# A minibinder against a DUF779 domain-containing protein

Target, a DUF779 domain-containing protein from Actinomycetes (possibly one domain of it): MDPRPLTPRERAVLDALLDSTDGTLRSQAAGVRVVGTCGCGCPSIDFEPGYGLGMTVRADAVVRGTPAGLFLYSVKDQRRGEVLGGIEWDSVEDTDPPEFPSPDLLDIPPRR

Starting binder, 70 residues: PAAEVLDRLLLEEGGKENMIIVDADELRKVMKEFKKAGYTIDEFVDALNELEVKYEQIQEGNTFIFILKN

Here is the predicted structure of the unmutated complex.
Amino acid sequence: MDPRPLTPRERAVLDALLDSTDGTLRSQAAGVRVVGTCGCGCPSIDFEPGYGLGMTVRADAVVRGTPAGLFLYSVKDQRRGEVLGGIEWDSVEDTDPPEFPSPDLLDIPPRR
Amino acid sequence: PAAEVLDRLLLEEGGKENMIIVDADELRKVMKEFKKAGYTIDEFVDALNELEVKYEQIQEGNTFIFILKN
């Protein structure tokens, strides 16, 4: 897909997740664009090609009152080092929302 | 162990003769099944790393290839 800016909801969720981190990746937040999305209809977004291999979970959130969650991850780039990788929707339910929930609905425990 | 569960789920999703080939959507499906089995996302990452013992792991854009090392 062609890169696009984050929507206001996506930006709000990214900022909330970054607030729970040590802040070392915060400076990258302004520059990220969505370069990939889930083909399954979930709201997951990628800032770099391919999630999974070499990723580090930087923040993990639960949608209050549900078993659904989402997480912010980083990936290692050989030239740039650790970069923001994306936000992945993490639910075991059969249905996914068309967009991330409001940050007000997320419980985000701090990570070390 | 978590790595054995992940291996089985990957084989079910994209197993071929001597390799596993999945795209990002299929890997997301595997992650969901892994979580349904009672594991966390941190355990998913750890299990992927443990599988490096068994597989050469190659990412080509949106495609992930796990090739048996033997």
């Amino acid at each position: 897909m062609d890169p696009r800016p984050l929507t206001p909801r996506e930006r709000a969720v990214l900022d909330a997740l970054l607030d729970s981190t040590d802040g070392t990746l915060r400076s990258q937040a302004a520059g990220v664009r969505v370069v990939g999305t889930c083909g399954c209809g979930c709201p997951s977004i990628d800032f770099e090609p391919g999630y999974g291999l070499g990723m580090t979970v930087r923040a993990d959130a639960v949608v209050r009152g549900t078993p659904a969650g989402l997480f912010l991850y980083s990936v290692k780039d050989q030239r740039r080092g650790e970069v923001l990788g994306g936000i992945e929707w993490d639910s075991v339910e059969d249905t996914d929302p068309p967009e991330f929930p409001s940050p007000d609905l997320l419980d985000i425990p701090p990570r070390r | 162990p978590a790595a054995e569960v992940l291996d089985r789920l990957l084989l079910e999703e994209g197993g071929k003769e001597n390799m596993i080939i999945v795209d990002a959507d299929e890997l997301r499906k595997v992650m969901k099944e892994f979580k349904k089995a009672g594991y966390t996302i941190d355990e998913f990452v750890d299990a992927l790393n443990e599988l490096e013992v068994k597989y050469e792991q190659i990412q080509e854009g949106n495609t992930f290839i796990f090739i048996l090392k033997n």

The target site includes a loop from Pro49 to Met55, which presents Tyr51, Leu53 and the backbone of several glycines. Nearby strands carry the hydrophobic Val57 and Phe71 and the acidic Glu88 and Asp90. The binder's second helix faces Tyr51 and the acidic residues, its third helix lies over Met55 and Val57, and its strands meet the loop.

All structures and outcomes here come from computational prediction and assessment of the interface, with nothing measured. Each round changes the best design so far and is compared with it.

## The helical face

Round 1 changes binder Val45 to Tyr in the third helix, where the valine rests against target Met55. The change is predicted to weaken binding and is dropped. The variant cannot be placed reliably on the target, perhaps because the large ring has too little room.

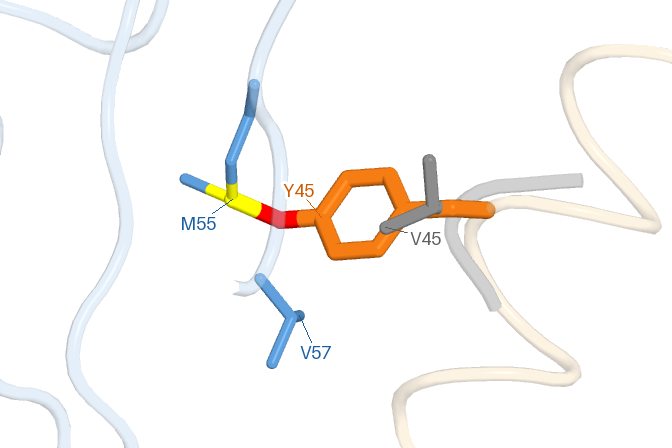
Val45 to Tyr, with the old side chain gray, the new one orange, and target Met55 and Val57 blue. In every panel, a dashed line is a polar contact in that particular model; the discussion ignores those that don't recur across predictions.

Round 2 changes Ile41 to Val, Val45 to Ala and Leu48 to Met along the same helix. Ile41 touches target Met55, Val57 and Phe71, Val45 touches Met55, and Leu48 touches Leu53. All told, the variant is expected to bind about as well, and the starting design stays. Val41 keeps Val57 and Phe71, Ala45 still reaches Met55, and Met48 only grazes the loop. This face seems to tolerate modest hydrophobic swaps.

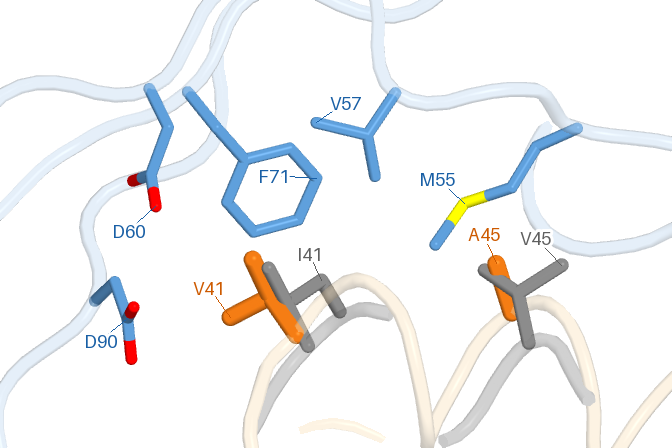
Ile41 to Val and Val45 to Ala, near target Met55, Val57 and Phe71.

Round 3 changes Leu27 to Val, Lys35 to His and Gln59 to Phe. On the target, Leu27 contacts Tyr51, Lys35 forms a salt bridge with Asp90, and Gln59 hydrogen-bonds to the backbone of Pro49 and Gly50. Carrying these changes, the binder is predicted to be weaker, and they are discarded. No dependable pose emerges. Lost charge and hydrogen bonding are plausible causes, but no change is isolated.

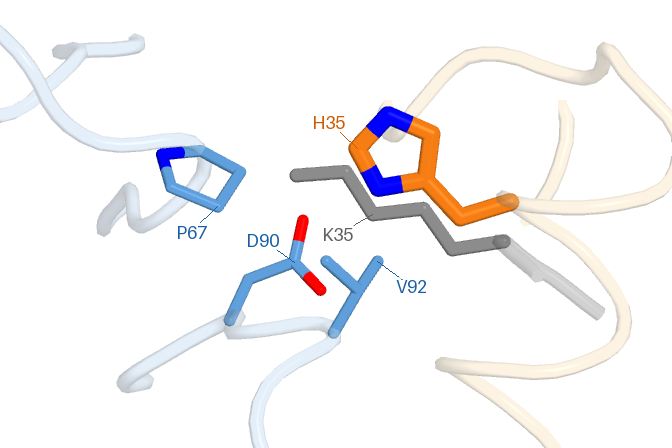
Lys35 to His, near target Pro67, Asp90 and Val92.

## The loop around target Leu53

Round 4 changes Phe64 to Asn in the binder's third strand, where the ring lies against target Gly50, Tyr51 and Leu53. The prediction is a far better binder, which becomes the best design so far. Asn64 still touches Leu53 and hydrogen-bonds to its backbone. Binder Gln59 gains a bond to the Tyr51 backbone and Leu27 reaches target Gly52, although some helix contacts are lost. Removing the bulky ring probably lets the loop settle more closely against the binder.

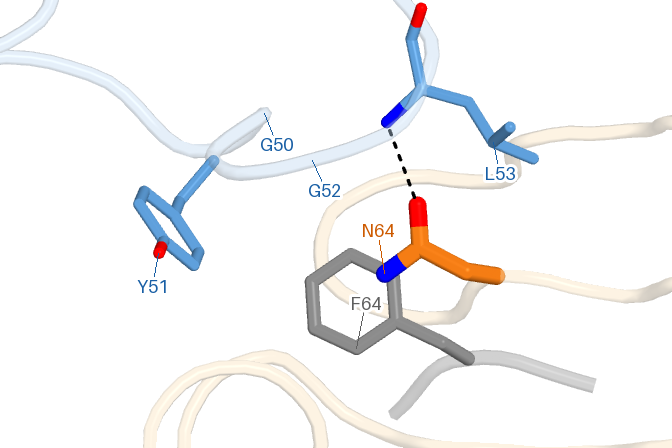
Phe64 to Asn, beside target Gly50, Tyr51, Gly52 and Leu53.

Round 5 changes Val22 to Leu, Leu27 to Phe and Asn64 back to Phe. Val22 has no consistent target contact, Leu27 touches target Tyr51 and Gly52, and Asn64 holds Leu53. Together the changes greatly weaken predicted binding and are not kept. Leu22 makes no steady contact either, both phenylalanines touch only Tyr51, and the bond to Leu53 disappears. Given round 4, the restored Phe64 is the likeliest cause.

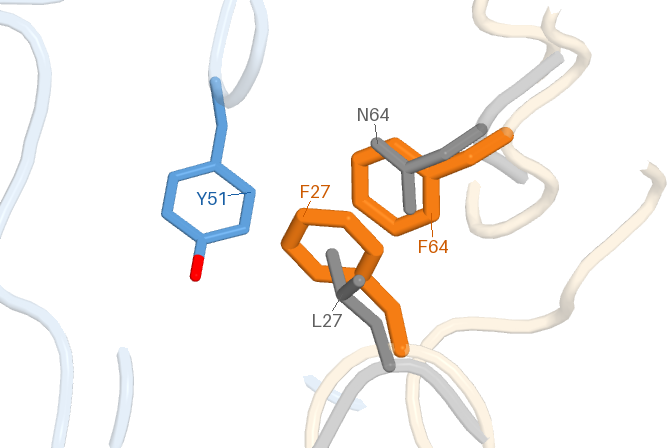
Asn64 to Phe and Leu27 to Phe near target Tyr51, with the old binder laid onto the new pose.

## The acidic strand and the neighboring loop

Round 6 changes Met31 to Ile, Lys36 to Leu and Gln57 to Met, at residues that touch target Phe71, Val92 and Leu53 respectively. Overall, the variant is modelled to bind far more weakly and is set aside. Leu36 and Met57 keep those partners, but Ile31 loses Phe71 and merely brushes target Tyr51 and Asp90. Branched isoleucine may lack the reach needed, and removing a lysine near an acidic surface may add to the cost.

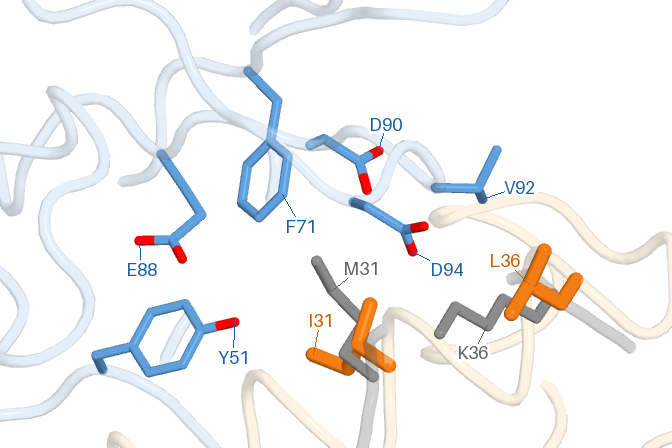
Met31 to Ile and Lys36 to Leu, near target Tyr51, Phe71, Asp90 and Val92.

Round 7 changes Met31 to Arg, Lys35 to Arg and Asn62 to Asp. Met31 touches target Phe71, Lys35 pairs with Asp90 and touches Val92, and Asn62, in a binder loop, meets Pro49 and Gly50. With these changes the binder is predicted to be stronger, and all are carried forward.

Arg31 keeps Phe71, forms salt bridges with target Glu88 and Asp90, and hydrogen-bonds to Tyr51 and the Trp89 backbone. Arg35 adds a bond to the target's Pro67 backbone, while Asp62 behaves as the asparagine did. Arg31 looks like the main contributor, since it offers a long chain like methionine's with a positive tip, but it is not tested alone.

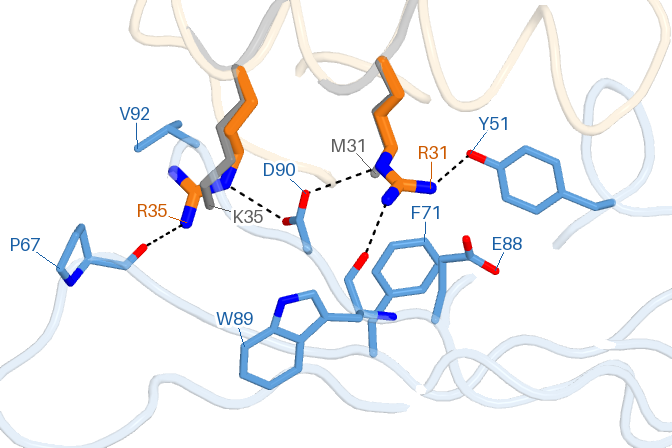
Lys35 to Arg and Met31 to Arg, among target Tyr51, Pro67, Phe71, Glu88, Trp89 and Asp90.

Round 8 changes Gln57 to Tyr in the binder's second strand, where the glutamine leans on target Leu53. The computed result is a worse binder, so Gln57 stays. Tyr57 hydrogen-bonds to the Leu53 backbone, but binder Asn64 loses its own bond there, and Leu27 and Gln59 lose loop contacts. The ring appears to disturb an existing fit.

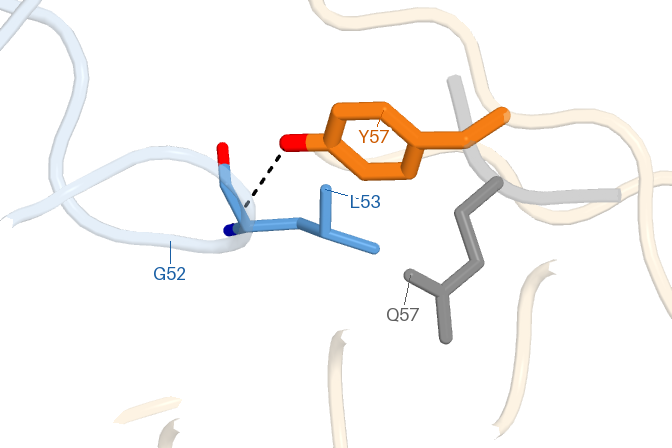
Gln57 to Tyr, beside target Gly52 and Leu53.

Round 9 changes Arg35 to Ala and Asn64 to Leu. Arg35 engages target Pro67, Asp90 and Val92, and Asn64 bonds to the Leu53 backbone. The pair leaves predicted binding about as it is and is not adopted. Ala35 hardly reaches Val92, and Leu64 touches Leu53 without a hydrogen bond. Unless the changes offset each other, this suggests that the salt bridge at 35 is dispensable and that size matters more than hydrogen bonding at 64.

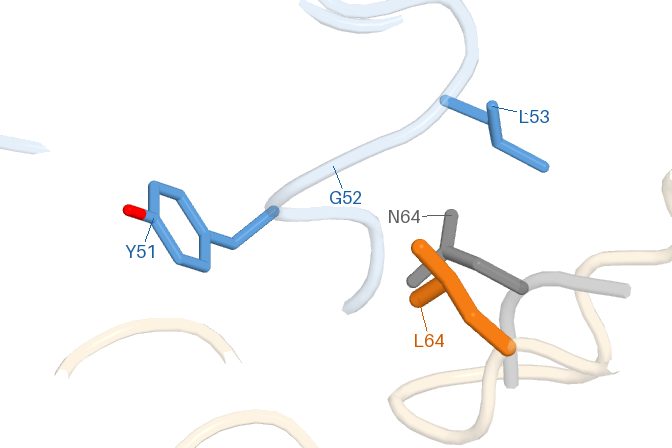
Asn64 to Leu, beside target Tyr51, Gly52 and Leu53.

## Around target Tyr51

Round 10 changes Leu27 to Tyr, Arg31 to His and Ile41 to Val. Leu27 touches target Tyr51 and Gly52, Arg31 bridges Glu88 and Asp90, and Ile41 sits on Val57 and Phe71. Taken as a whole, the variant is predicted to bind much more weakly and is dropped. Tyr27 and Val41 keep their partners and add others, but His31 retains only Phe71. Losing the arginine's polar network is the likely cause, since histidine is shorter and mostly uncharged.

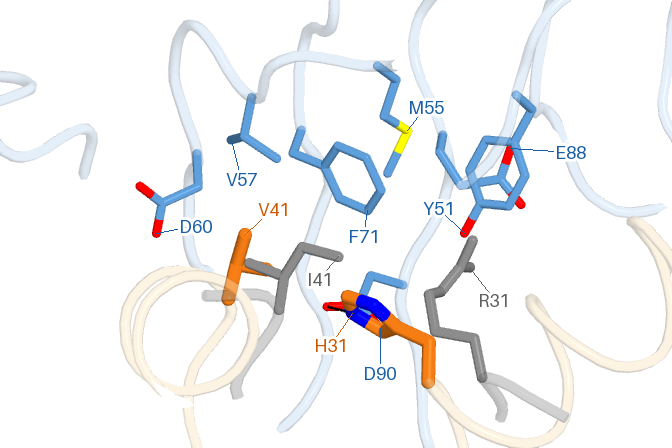
Ile41 to Val and Arg31 to His, near target Val57, Phe71, Glu88 and Asp90.

Round 11 changes Ala24 to Ser and Phe66 to Leu, at residues resting on target Tyr51 and Leu53 respectively. Carrying both, the binder is expected to be weaker than the best design so far, which stands. Ser24 makes only glancing contact with Tyr51, while Leu66 still meets Leu53. Binder Leu27 and Gln59 also lose loop contacts, so either change may loosen the packing around the loop.

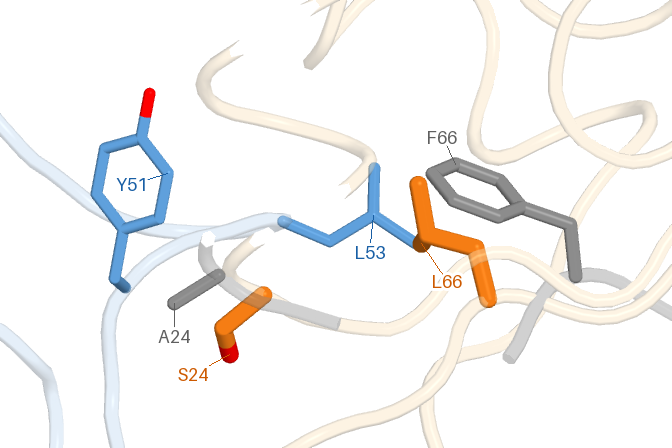
Phe66 to Leu and Ala24 to Ser near target Tyr51 and Leu53, with the old binder laid onto the new pose.

Round 12 changes Asp25 to Glu and Leu27 to Phe in the second helix. Asp25 just grazes target Gly39, and Leu27 touches Tyr51 and Gly52. The prediction is a better binder, and both changes are kept. Phe27 extends across to target Leu53, and binder Arg28 gains a hydrogen bond to Tyr73. Glu25 has no stable contact, so the ring's wider coverage is the likelier explanation. Phe27 also appeared in round 5, where the accompanying Phe64 may have masked any benefit.

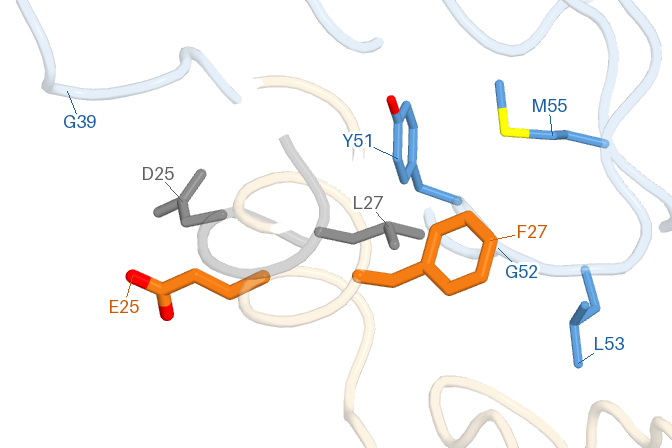
Leu27 to Phe and Asp25 to Glu, near target Gly39, Tyr51, Gly52 and Leu53.

## Charged contacts and the hydrophobic patch

Round 13 changes Arg28 to Tyr and Phe66 to Ile. Arg28 forms salt bridges with target Asp46 and Glu88, lies against Tyr51 and bonds to Tyr73, while Phe66 touches Leu53. These changes sharply weaken predicted binding and are discarded. The modelling finds no reliable bound arrangement. Tyrosine cannot replace the arginine's charge, which probably matters, though Ile66 may contribute.

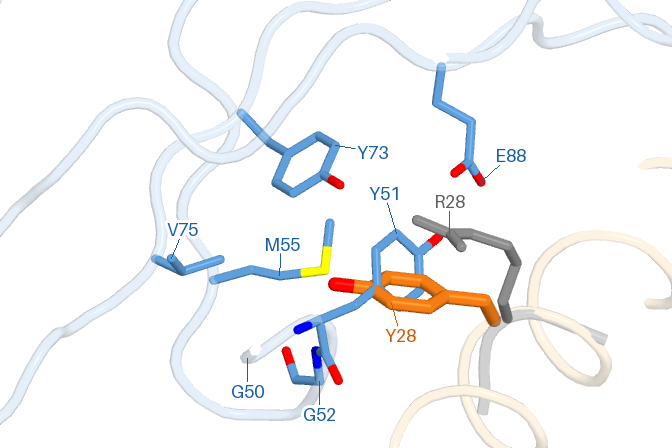
Arg28 to Tyr near target Tyr51, Tyr73 and Glu88, with the variant laid onto the earlier design's pose.

Round 14 changes Asp42 to Ser and Leu48 to Glu in the third helix. Asp42 pairs with target Arg111 while sitting near the like-charged Asp60, and Leu48 touches Leu53. All told, the variant is computed to bind far more weakly and is not kept. Ser42 loses the salt bridge, and Glu48 puts a charge against hydrophobic Leu53. Either could account for the decline.

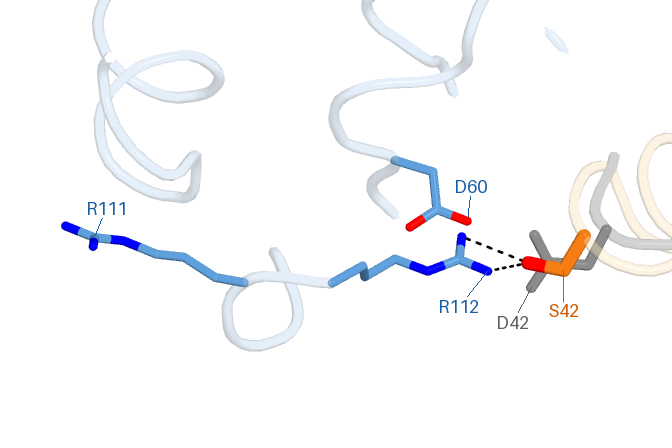
Asp42 to Ser, near target Asp60, Arg111 and Arg112.

Round 15 changes Phe27 to Asp, Arg31 to Glu and Lys32 to Met. Phe27 covers target Tyr51 through Leu53, Arg31 pairs with Glu88 and Asp90, and Lys32 skims Glu88 and the cysteines at 38, 40 and 42. So altered, the binder is predicted to be far weaker, and the changes are dropped. Its position on the target is uncertain. The new carboxylates are probably repelled by the acidic surface, and the ring that covered the loop is gone.

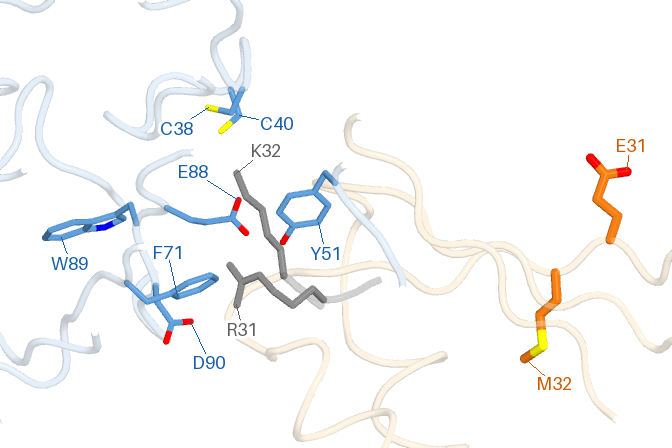
Arg31 to Glu and Lys32 to Met near target Cys38, Cys40, Glu88 and Asp90, with the variant laid onto the earlier design's pose.

Round 16 changes only Arg28 to Thr, at the residue that engages target Asp46, Tyr51, Tyr73 and Glu88. The modelled result is a much worse binder, so Arg28 stays. Thr28 hydrogen-bonds to Tyr51 but makes none of the salt bridges. This isolates the importance of position 28, and suggests that length and positive charge are what count there.

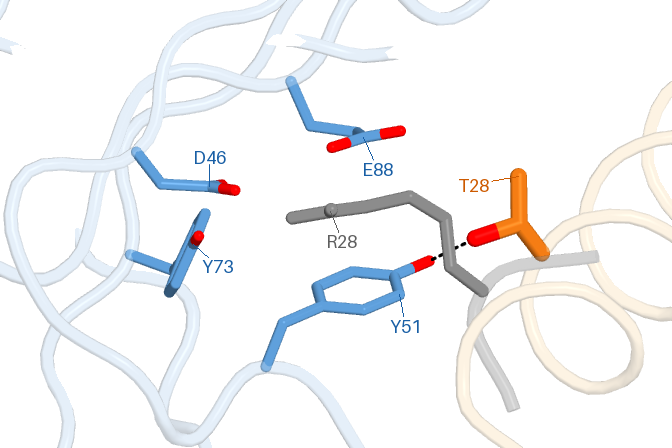
Arg28 to Thr, among target Asp46, Tyr51, Tyr73 and Glu88.

Round 17 changes Ile41 to Trp, Val45 to Leu and Phe66 to Arg. Ile41 sits on target Val57 and Phe71, Val45 now only brushes Val57, and Phe66 touches Leu53. The combination greatly weakens predicted binding and is set aside. There is no trustworthy pose to read contacts from. Crowding by tryptophan and a charge beside Leu53 are both plausible reasons.

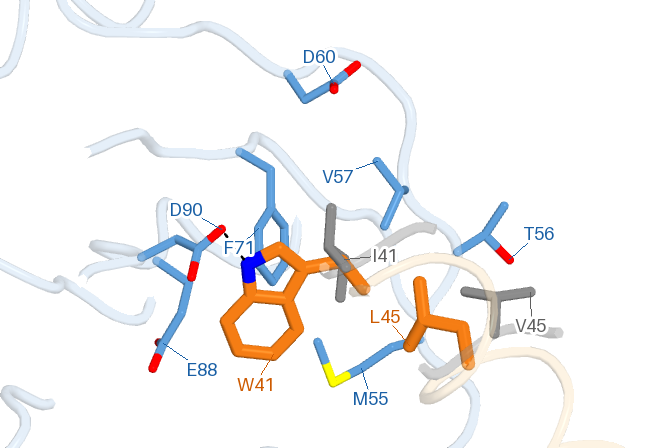
Ile41 to Trp and Val45 to Leu, near target Met55, Val57 and Phe71.

## The whole interface

The best design overall comes from round 12 and is predicted to bind far better than the start, with a confidently modelled interface. It carries Asp25 to Glu, Leu27 to Phe, Met31 to Arg, Lys35 to Arg, Asn62 to Asp and Phe64 to Asn.

Final binder: PAAEVLDRLLLEEGGKENMIIVDAEEFRKVRKEFRKAGYTIDEFVDALNELEVKYEQIQEGDTNIFILKN

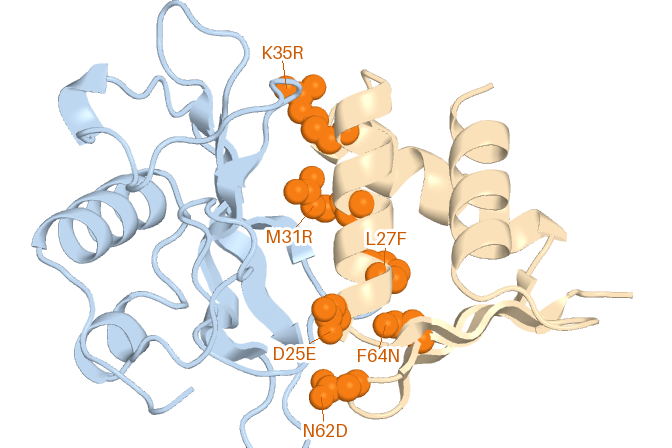
The final complex, with the target pale blue, the binder pale orange, and side chains that differ from the start as orange spheres.

The predictions favor long, positive side chains at binder positions 28 and 31, where arginines reach target Asp46, Glu88 and Asp90 while lying against Tyr51 and Phe71. The evidence is most direct for Arg28, and Arg35 appears less important.

Along the target loop, they favor a side chain smaller than phenylalanine at binder position 64, with asparagine the best supported, and glutamine over tyrosine at 57. Combined changes point to hydrophobic cover from Ala24, Phe27, Leu48 and Phe66, and to backbone hydrogen bonding from Gln59. On the third helix, they support modest hydrophobic residues at 41 and 45 and keeping Asp42 opposite target Arg111.

The choices to avoid, by these predictions, are short or acidic replacements for Arg28 and Arg31, charges against target Leu53, and bulky rings at binder positions 41, 45, 57 and 64.